# Mutating a minibinder against a Cupriavidus transposase family protein

The target is a transposase family protein from Cupriavidus: MRQVLGGIDRILARVGKRVASSDACGETITVEACSTVRAAPCPACRRWSNRLHGRYVRRLEERPMLEQRVVLAVEVRRFKCANAGCSRRTFAENIHA

The starting binder is: NENEYERKERTAKKSLDVFFSLLRSPKKAEILIRKYAKEFEVEDFSILMDLTKDIIKENPKKKKELEKAYNLLKKLKKKKEQ

All structures and binding effects described here are computed, not measured.

## Mutant 1

Binder Asp17 lies near the like-charged target Glu62, binder Glu30 has no stable contact, and binder Glu43 forms a salt bridge with target Arg14. What would you expect from mutating aspartate 17 to arginine, glutamate 30 to methionine and glutamate 43 to alanine?

Probably no change in binding, so the starting design remains the incumbent, the best so far. Arg17 and Ala43 only graze the target, and Met30 makes no lasting contact. Either the relieved repulsion offsets the lost bridge, or neither matters much.

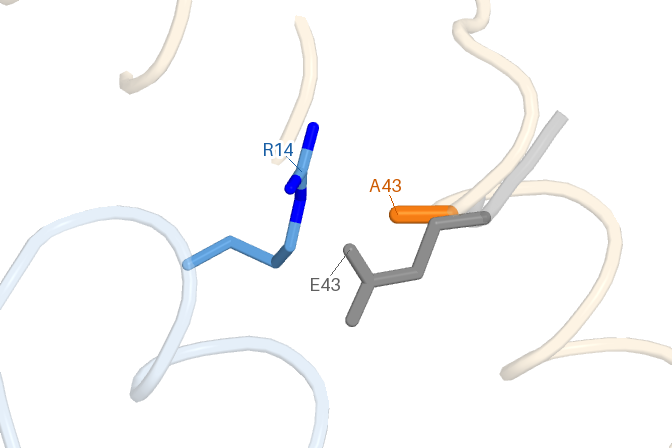
Glutamate 43 to alanine beside target Arg14, with the old side chain gray, the new one orange and the target blue. In every panel, a dashed line is a polar contact in that particular model; a bond that most other predictions lack is treated as absent in the text.

## Mutant 2

Asp44, in binder helix 3, also bridges to target Arg14. Does aspartate 44 to leucine improve binding?

No, predicted binding is worse. Leucine rests against the arginine without pairing with its charge, and binder Phe19 and Asp54 lose contacts with target Ile11 and Gln3, respectively. Nonpolar contact seems a poor substitute for this bridge.

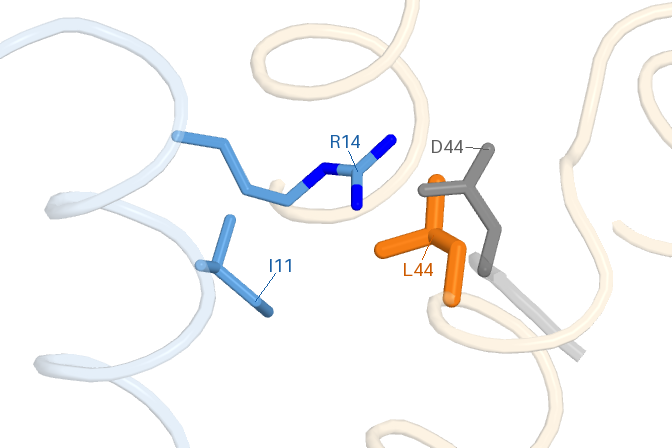
Aspartate 44 to leucine, with target Ile11 and Arg14.

## Mutant 3

Glu2, in the binder's opening loop, has no regular partner. Does glutamate 2 to tyrosine reduce affinity?

No, predicted affinity stays about the same. The ring reaches target Pro43, but this contact is probably too peripheral to matter.

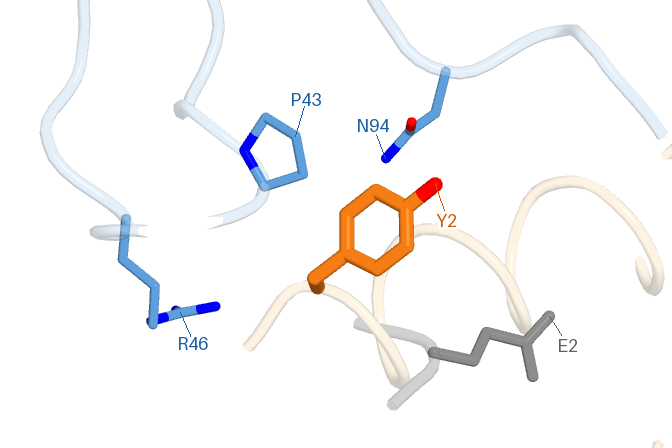
Glutamate 2 to tyrosine near target Pro43, Arg46 and Asn94, with the old binder overlaid on the new pose.

## Mutant 4

Ala12, in binder helix 1, touches target Val15. Binder Glu30 is free of the target, and binder Glu43 pairs with target Arg14. Do alanine 12 to valine, glutamate 30 to methionine and glutamate 43 to lysine bring a gain in affinity?

No, computed affinity is essentially unchanged. Val12 adds contact with target Ile11, Met30 stays unengaged, and Lys43 puts a positive charge against target Arg14. Extra packing may balance the repulsion, or both may be minor.

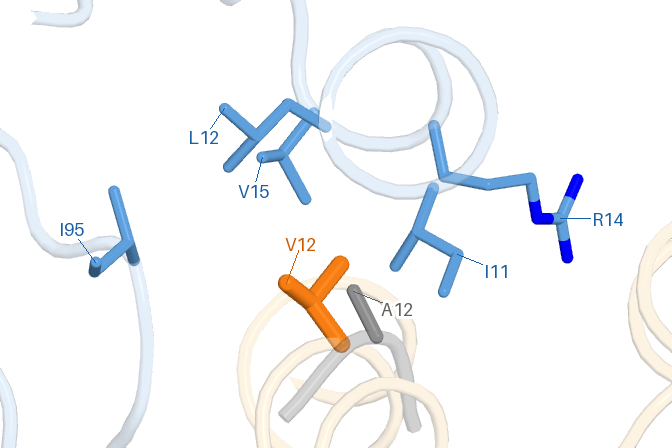
Alanine 12 to valine, with target Ile11 and Val15.

## Mutant 5

Glu43, in binder helix 3, lies against target Arg14 and pairs with its charge. Does glutamate 43 to alanine, alone, leave binding unchanged?

Yes, predicted binding is about the same. Alanine hardly reaches the arginine, so this bridge looks dispensable, perhaps because binder Glu41 and Asp44 also supply negative charge there.

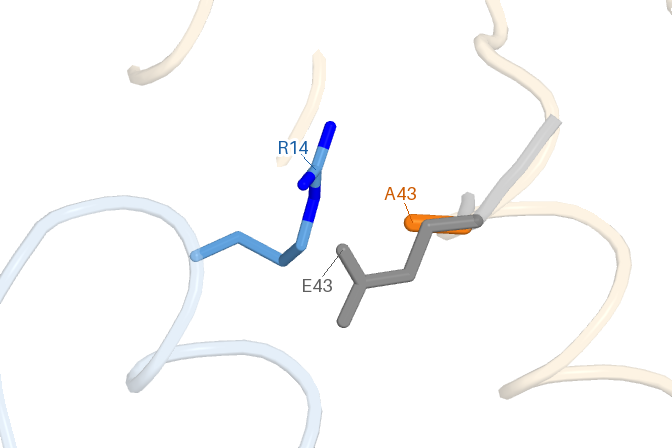
Glutamate 43 to alanine, with target Arg14.

## Mutant 6

Phe19, in binder helix 1, lies across Val4, Gly7 and Ile11 of the target helix. Would phenylalanine 19 to tyrosine make the binder better?

Probably not; it looks unchanged. Tyrosine keeps those contacts and adds a hydrogen bond to the backbone of target Gln3. That bond may only repay the cost of taking the hydroxyl out of water.

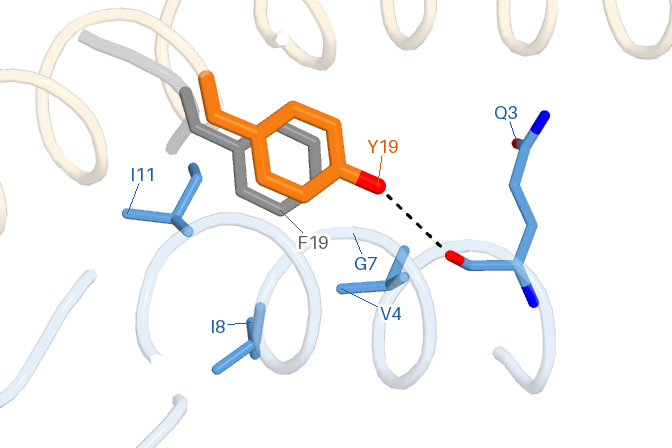
Phenylalanine 19 to tyrosine, with target Gln3, Val4, Gly7 and Ile11.

## Mutant 7

Lys13, in binder helix 1, touches target Ala97, while binder Lys28 and Glu65 have no stable contacts. What should lysine 13 to valine, lysine 28 to arginine and glutamate 65 to serine do to binding, if anything?

They are predicted to strengthen it, and this mutant becomes the incumbent. The pose shifts: Val13 settles against target Leu60, Glu61 and Leu72, Arg28 meets target Leu66, and Ser65 remains unengaged. Binder Glu9 leaves target Val15 for target Leu60 and a salt bridge with target Arg58. Valine plausibly suits the leucine patch, but this mutant alone cannot assign credit.

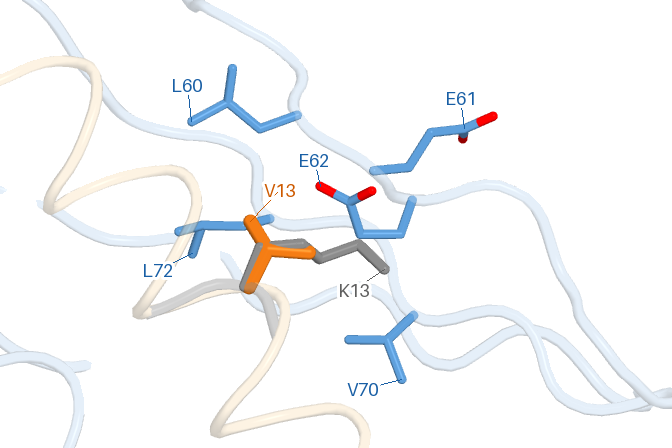
Lysine 13 to valine near target Leu60, Glu61 and Leu72, with the old binder overlaid on the new pose.

## Mutant 8

Binder Val13 now touches target Leu60, Glu61 and Leu72. Does valine 13 to lysine make the design bind better?

No, modelled binding is worse. The pose shifts, lysine merely brushes target His96, and binder Glu9 loses target Arg58 and Leu60. This reversal isolates position 13 and suggests that a compact nonpolar side chain there holds the favorable pose.

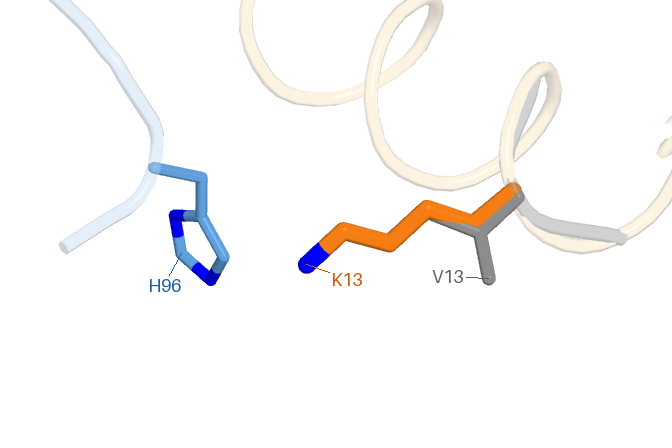
Valine 13 to lysine near target His96, with the old binder overlaid on the new pose.

## Mutant 9

In the incumbent, Asp17 of helix 1 hydrogen-bonds to target Gln68 and touches target Val70. Does aspartate 17 to arginine reduce affinity?

No, it raises predicted affinity and joins the incumbent. Arginine keeps the valine contact but loses the hydrogen bonds. Elsewhere, binder Asn3 bonds to the backbone of target Asn94, and binder Tyr5 trades hydrogen bonds for packing against target Lys17 and Ile95. The local contacts do not explain the gain, though positive charge may suit nearby target Glu62. Mutant 1 carries this mutation without benefit, so pose or accompanying mutations seem to matter.

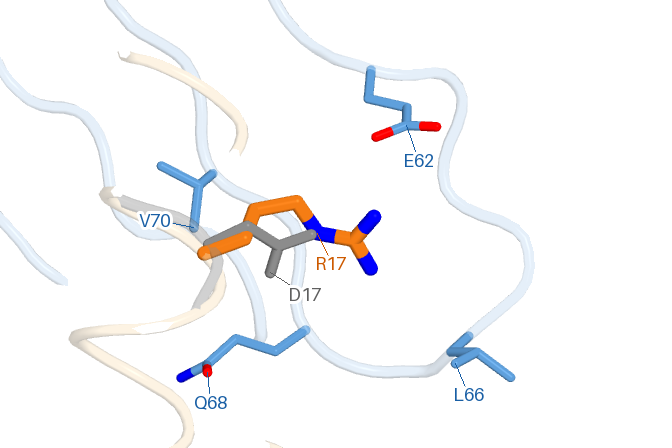
Aspartate 17 to arginine, with target Glu62, Gln68 and Val70.

## Mutant 10

Lys8, in binder helix 1, sits near the similarly charged target Arg14. Is lysine 8 to isoleucine a gain-of-affinity mutation?

No, it lowers predicted affinity. Isoleucine touches target Arg14 and Val15, but binder Glu6 loses its hydrogen bond to the backbone of target His96. That loss may outweigh the relief from repulsion.

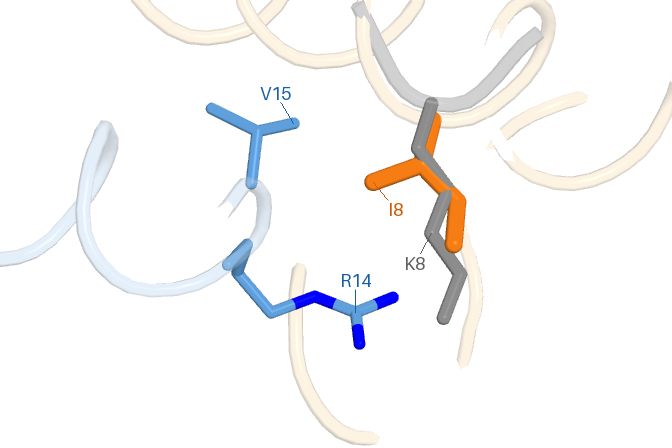
Lysine 8 to isoleucine, with target Arg14 and Val15.

## Mutant 11

Arg28, in binder helix 2, now forms a salt bridge with target Glu67. Does arginine 28 to tyrosine leave binding unchanged?

Yes, computed binding is much the same. Tyrosine still leans on the glutamate, and the lost bridge may be worth little at a loop open to water.

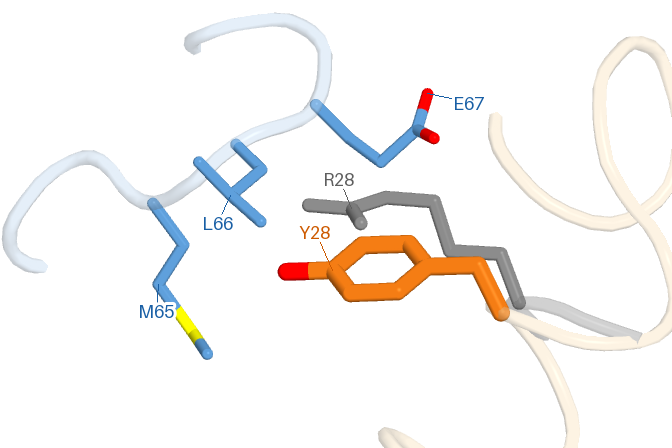
Arginine 28 to tyrosine, with target Met65, Leu66 and Glu67.

## Mutant 12

Binder Tyr5 contacts target Val15, Lys17, Asn94 and Ile95. Binder Glu6 engages target Ile95 and His96, and binder Leu23 grazes target Val4. Would tyrosine 5 to phenylalanine, glutamate 6 to glycine and leucine 23 to tyrosine make the binder better?

Probably not; it looks worse. Phe5 retains only target Asn94 and Gly6 disengages, although Tyr23 meets target Val4 and hydrogen bonds form elsewhere. A looser hold on the target's tail, or glycine's weak helix preference, could be responsible.

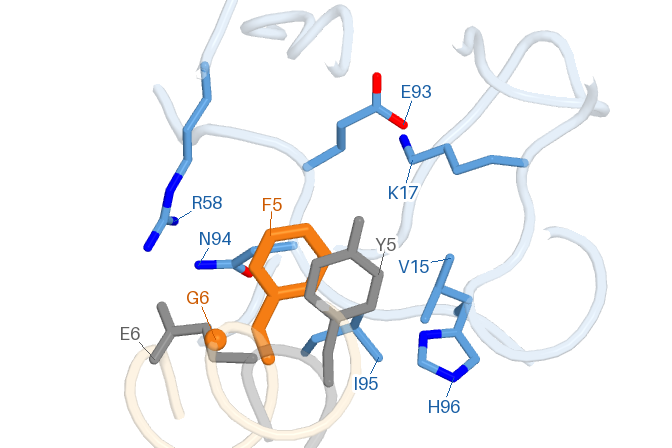
Tyrosine 5 to phenylalanine and glutamate 6 to glycine, with target Val15, Lys17, Asn94, Ile95 and His96.

## Mutant 13

Leu16, in binder helix 1, nestles among target Ile8, Ile11 and Val31. What would you expect leucine 16 to glutamine to do to binding?

It is predicted to weaken it greatly. Glutamine still touches both isoleucines, but both it and binder Phe20 lose target Val31. Burying a polar amide among hydrocarbon side chains is probably costly.

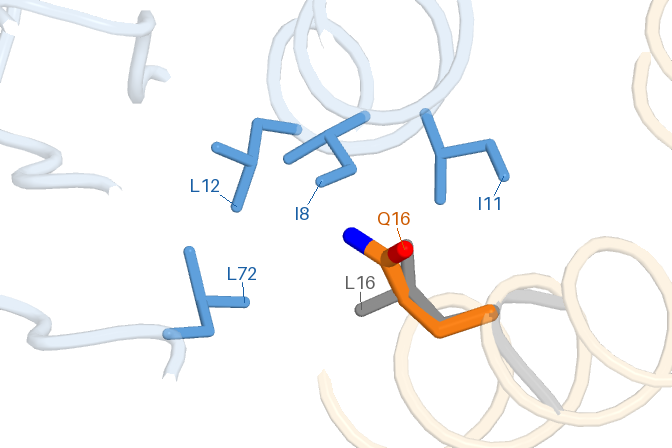
Leucine 16 to glutamine near target Ile8 and Ile11, with the old binder overlaid on the new pose.

## Mutant 14

Binder Asn3 bonds to the backbone of target Asn94, binder Arg24 rests on target Gln68, and binder Leu48 skims target Ile11. Do asparagine 3 to glutamine, arginine 24 to glutamate and leucine 48 to tyrosine improve binding?

No, predicted binding is far worse. Gln3 detaches, Glu24 and Tyr48 scarcely reach the target, and binder Tyr5 and Glu6 lose contacts with its tail. Glu24 may also be repelled by target Glu27 and Glu67, but the individual effects cannot be separated.

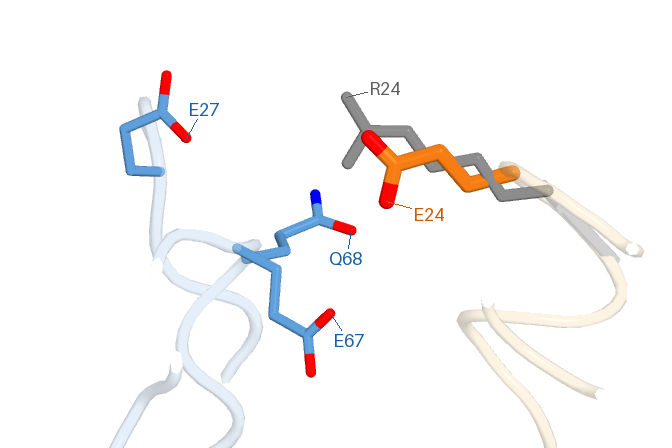
Arginine 24 to glutamate, with target Glu27, Glu67 and Gln68.

## Mutant 15

Binder Glu6 holds target Ile95 and His96, binder Leu16 touches target Ile8, Ile11 and Val31, and binder Glu43 bridges to target Arg14. Do glutamate 6 to alanine, leucine 16 to isoleucine and glutamate 43 to proline reduce affinity?

Yes, predicted affinity falls sharply. Ala6 and Pro43 make no lasting contacts, and binder Ile16 and Phe20 miss target Val31. That echoes mutant 13 and suggests shape matters at position 16, though the lost tail contacts or proline's rigid backbone could contribute.

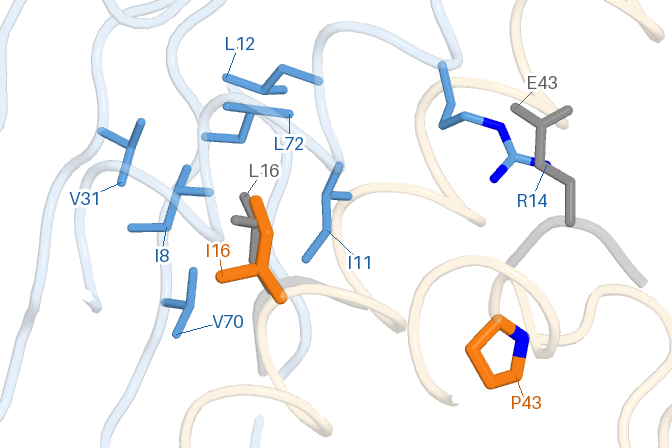
Leucine 16 to isoleucine and glutamate 43 to proline, with target Ile8, Ile11, Arg14 and Val31.

## Mutant 16

The binder's Arg10, in helix 1, only brushes target Leu60. Does arginine 10 to histidine leave binding unchanged?

No, modelled binding goes down. Histidine makes fuller contact with that leucine, but binder Asn3 loses its bond to target Asn94, and binder Tyr5 leaves target Lys17 and Ile95. The local gain apparently unsettles the binder's N-terminal end.

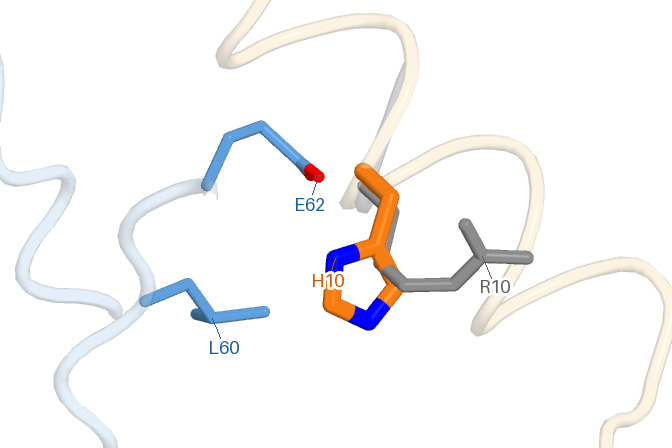
Arginine 10 to histidine, with target Leu60 and Glu62.

## Mutant 17

Lys14, in binder helix 1, lies against target Glu62. Is binding the same after mutating lysine 14 to glutamate?

No, it is predicted to weaken. Two negative charges now sit together, and their repulsion is the likely cause. Binder Val13 also loses target Glu61, and binder Glu6 loses its bond to target His96.

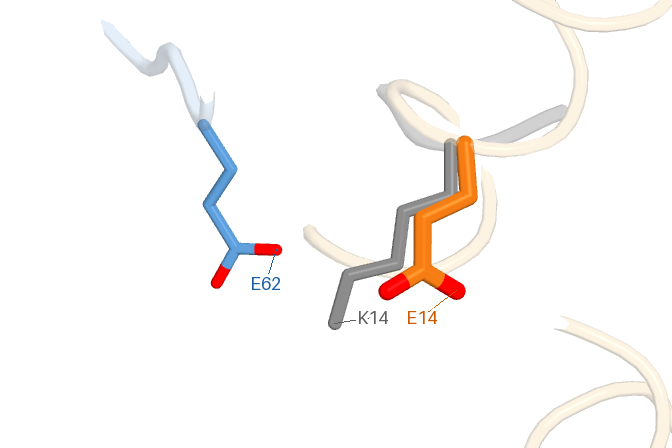
Lysine 14 to glutamate, with target Glu62.

## Mutant 18

Leu51, in binder helix 3, touches target Gly7 and Ile11. Would leucine 51 to aspartate make the binder better?

Probably not; it looks about the same. Aspartate keeps the glycine contact and takes over from binder Asp50 in bridging to target Arg10. Having a charged partner within reach may make the lost nonpolar contact tolerable.

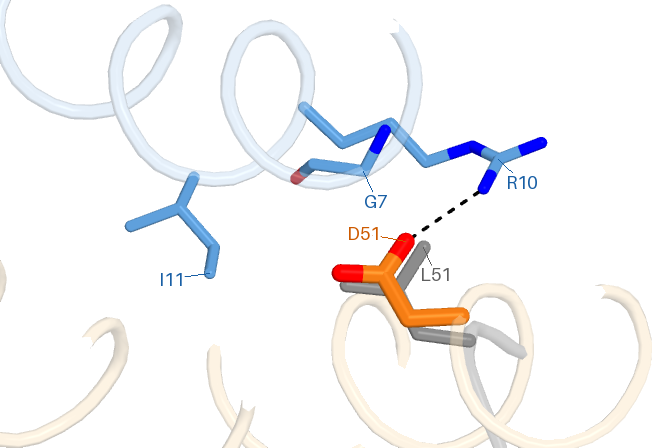
Leucine 51 to aspartate, with target Gly7, Arg10 and Ile11.

## Mutant 19

Binder Arg24 touches target Gln68, binder Asp44 pairs with target Arg14, and binder Ile47 lies against target Arg10 and Arg14. What should arginine 24 to tryptophan, aspartate 44 to leucine and isoleucine 47 to valine do to binding?

They are predicted to weaken it. Trp24 only grazes target Ile29, Leu44 replaces the salt bridge with simple packing, and Val47 retains only target Arg10. The lost bridge is a plausible cause given mutant 2, but the other mutations may share the cost.

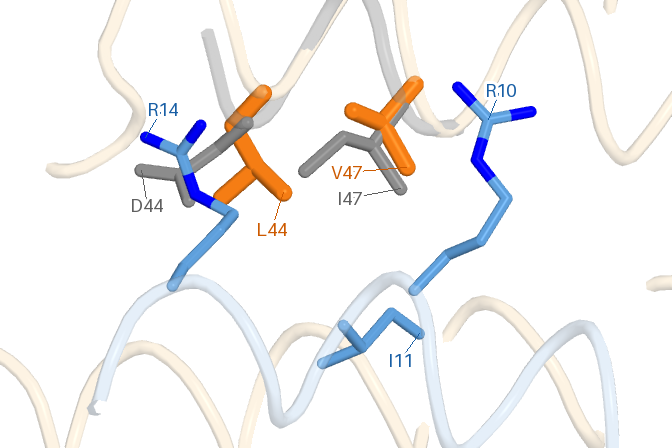
Isoleucine 47 to valine and aspartate 44 to leucine, with target Arg10, Ile11 and Arg14.

## What the target wants

The best design is mutant 9, predicted to bind far better than the start. It carries lysine 13 to valine, aspartate 17 to arginine, lysine 28 to arginine and glutamate 65 to serine.

Its sequence is: NENEYERKERTAVKSLRVFFSLLRSPKRAEILIRKYAKEFEVEDFSILMDLTKDIIKENPKKKKSLEKAYNLLKKLKKKKEQ

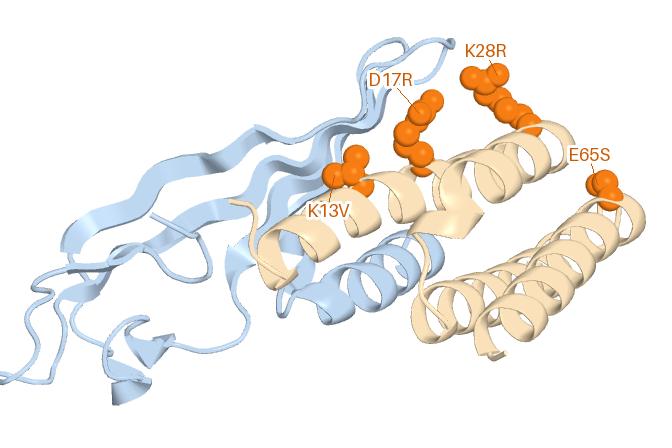
The final complex, with the target pale blue, the binder pale orange and the mutated side chains as orange spheres.

The predictions favor a nonpolar face on binder helix 1. Its Val13 meets target Leu60 and Leu72, while its Leu16, Phe19 and Phe20 together cover target Ile8, Ile11 and Val31. Lysine at 13 is disfavored, and glutamine at 16 strongly so, whereas position 19 accepts either phenylalanine or tyrosine.

Around this core, the predictions favor complementary charge: binder Glu9 by target Arg58, binder Asp44 by target Arg14, and lysine over glutamate at binder position 14, beside target Glu62. In the shifted pose, they also prefer arginine to aspartate at binder position 17. Binder positions 2, 28, 43 and 51 tolerate the single mutations tried.

Finally, they favor keeping binder Asn3, Tyr5 and Glu6 against target Asn94 to His96, since many weaker designs lose part of this hold. Extra packing at binder position 8 or 10 is best avoided when it costs those tail contacts.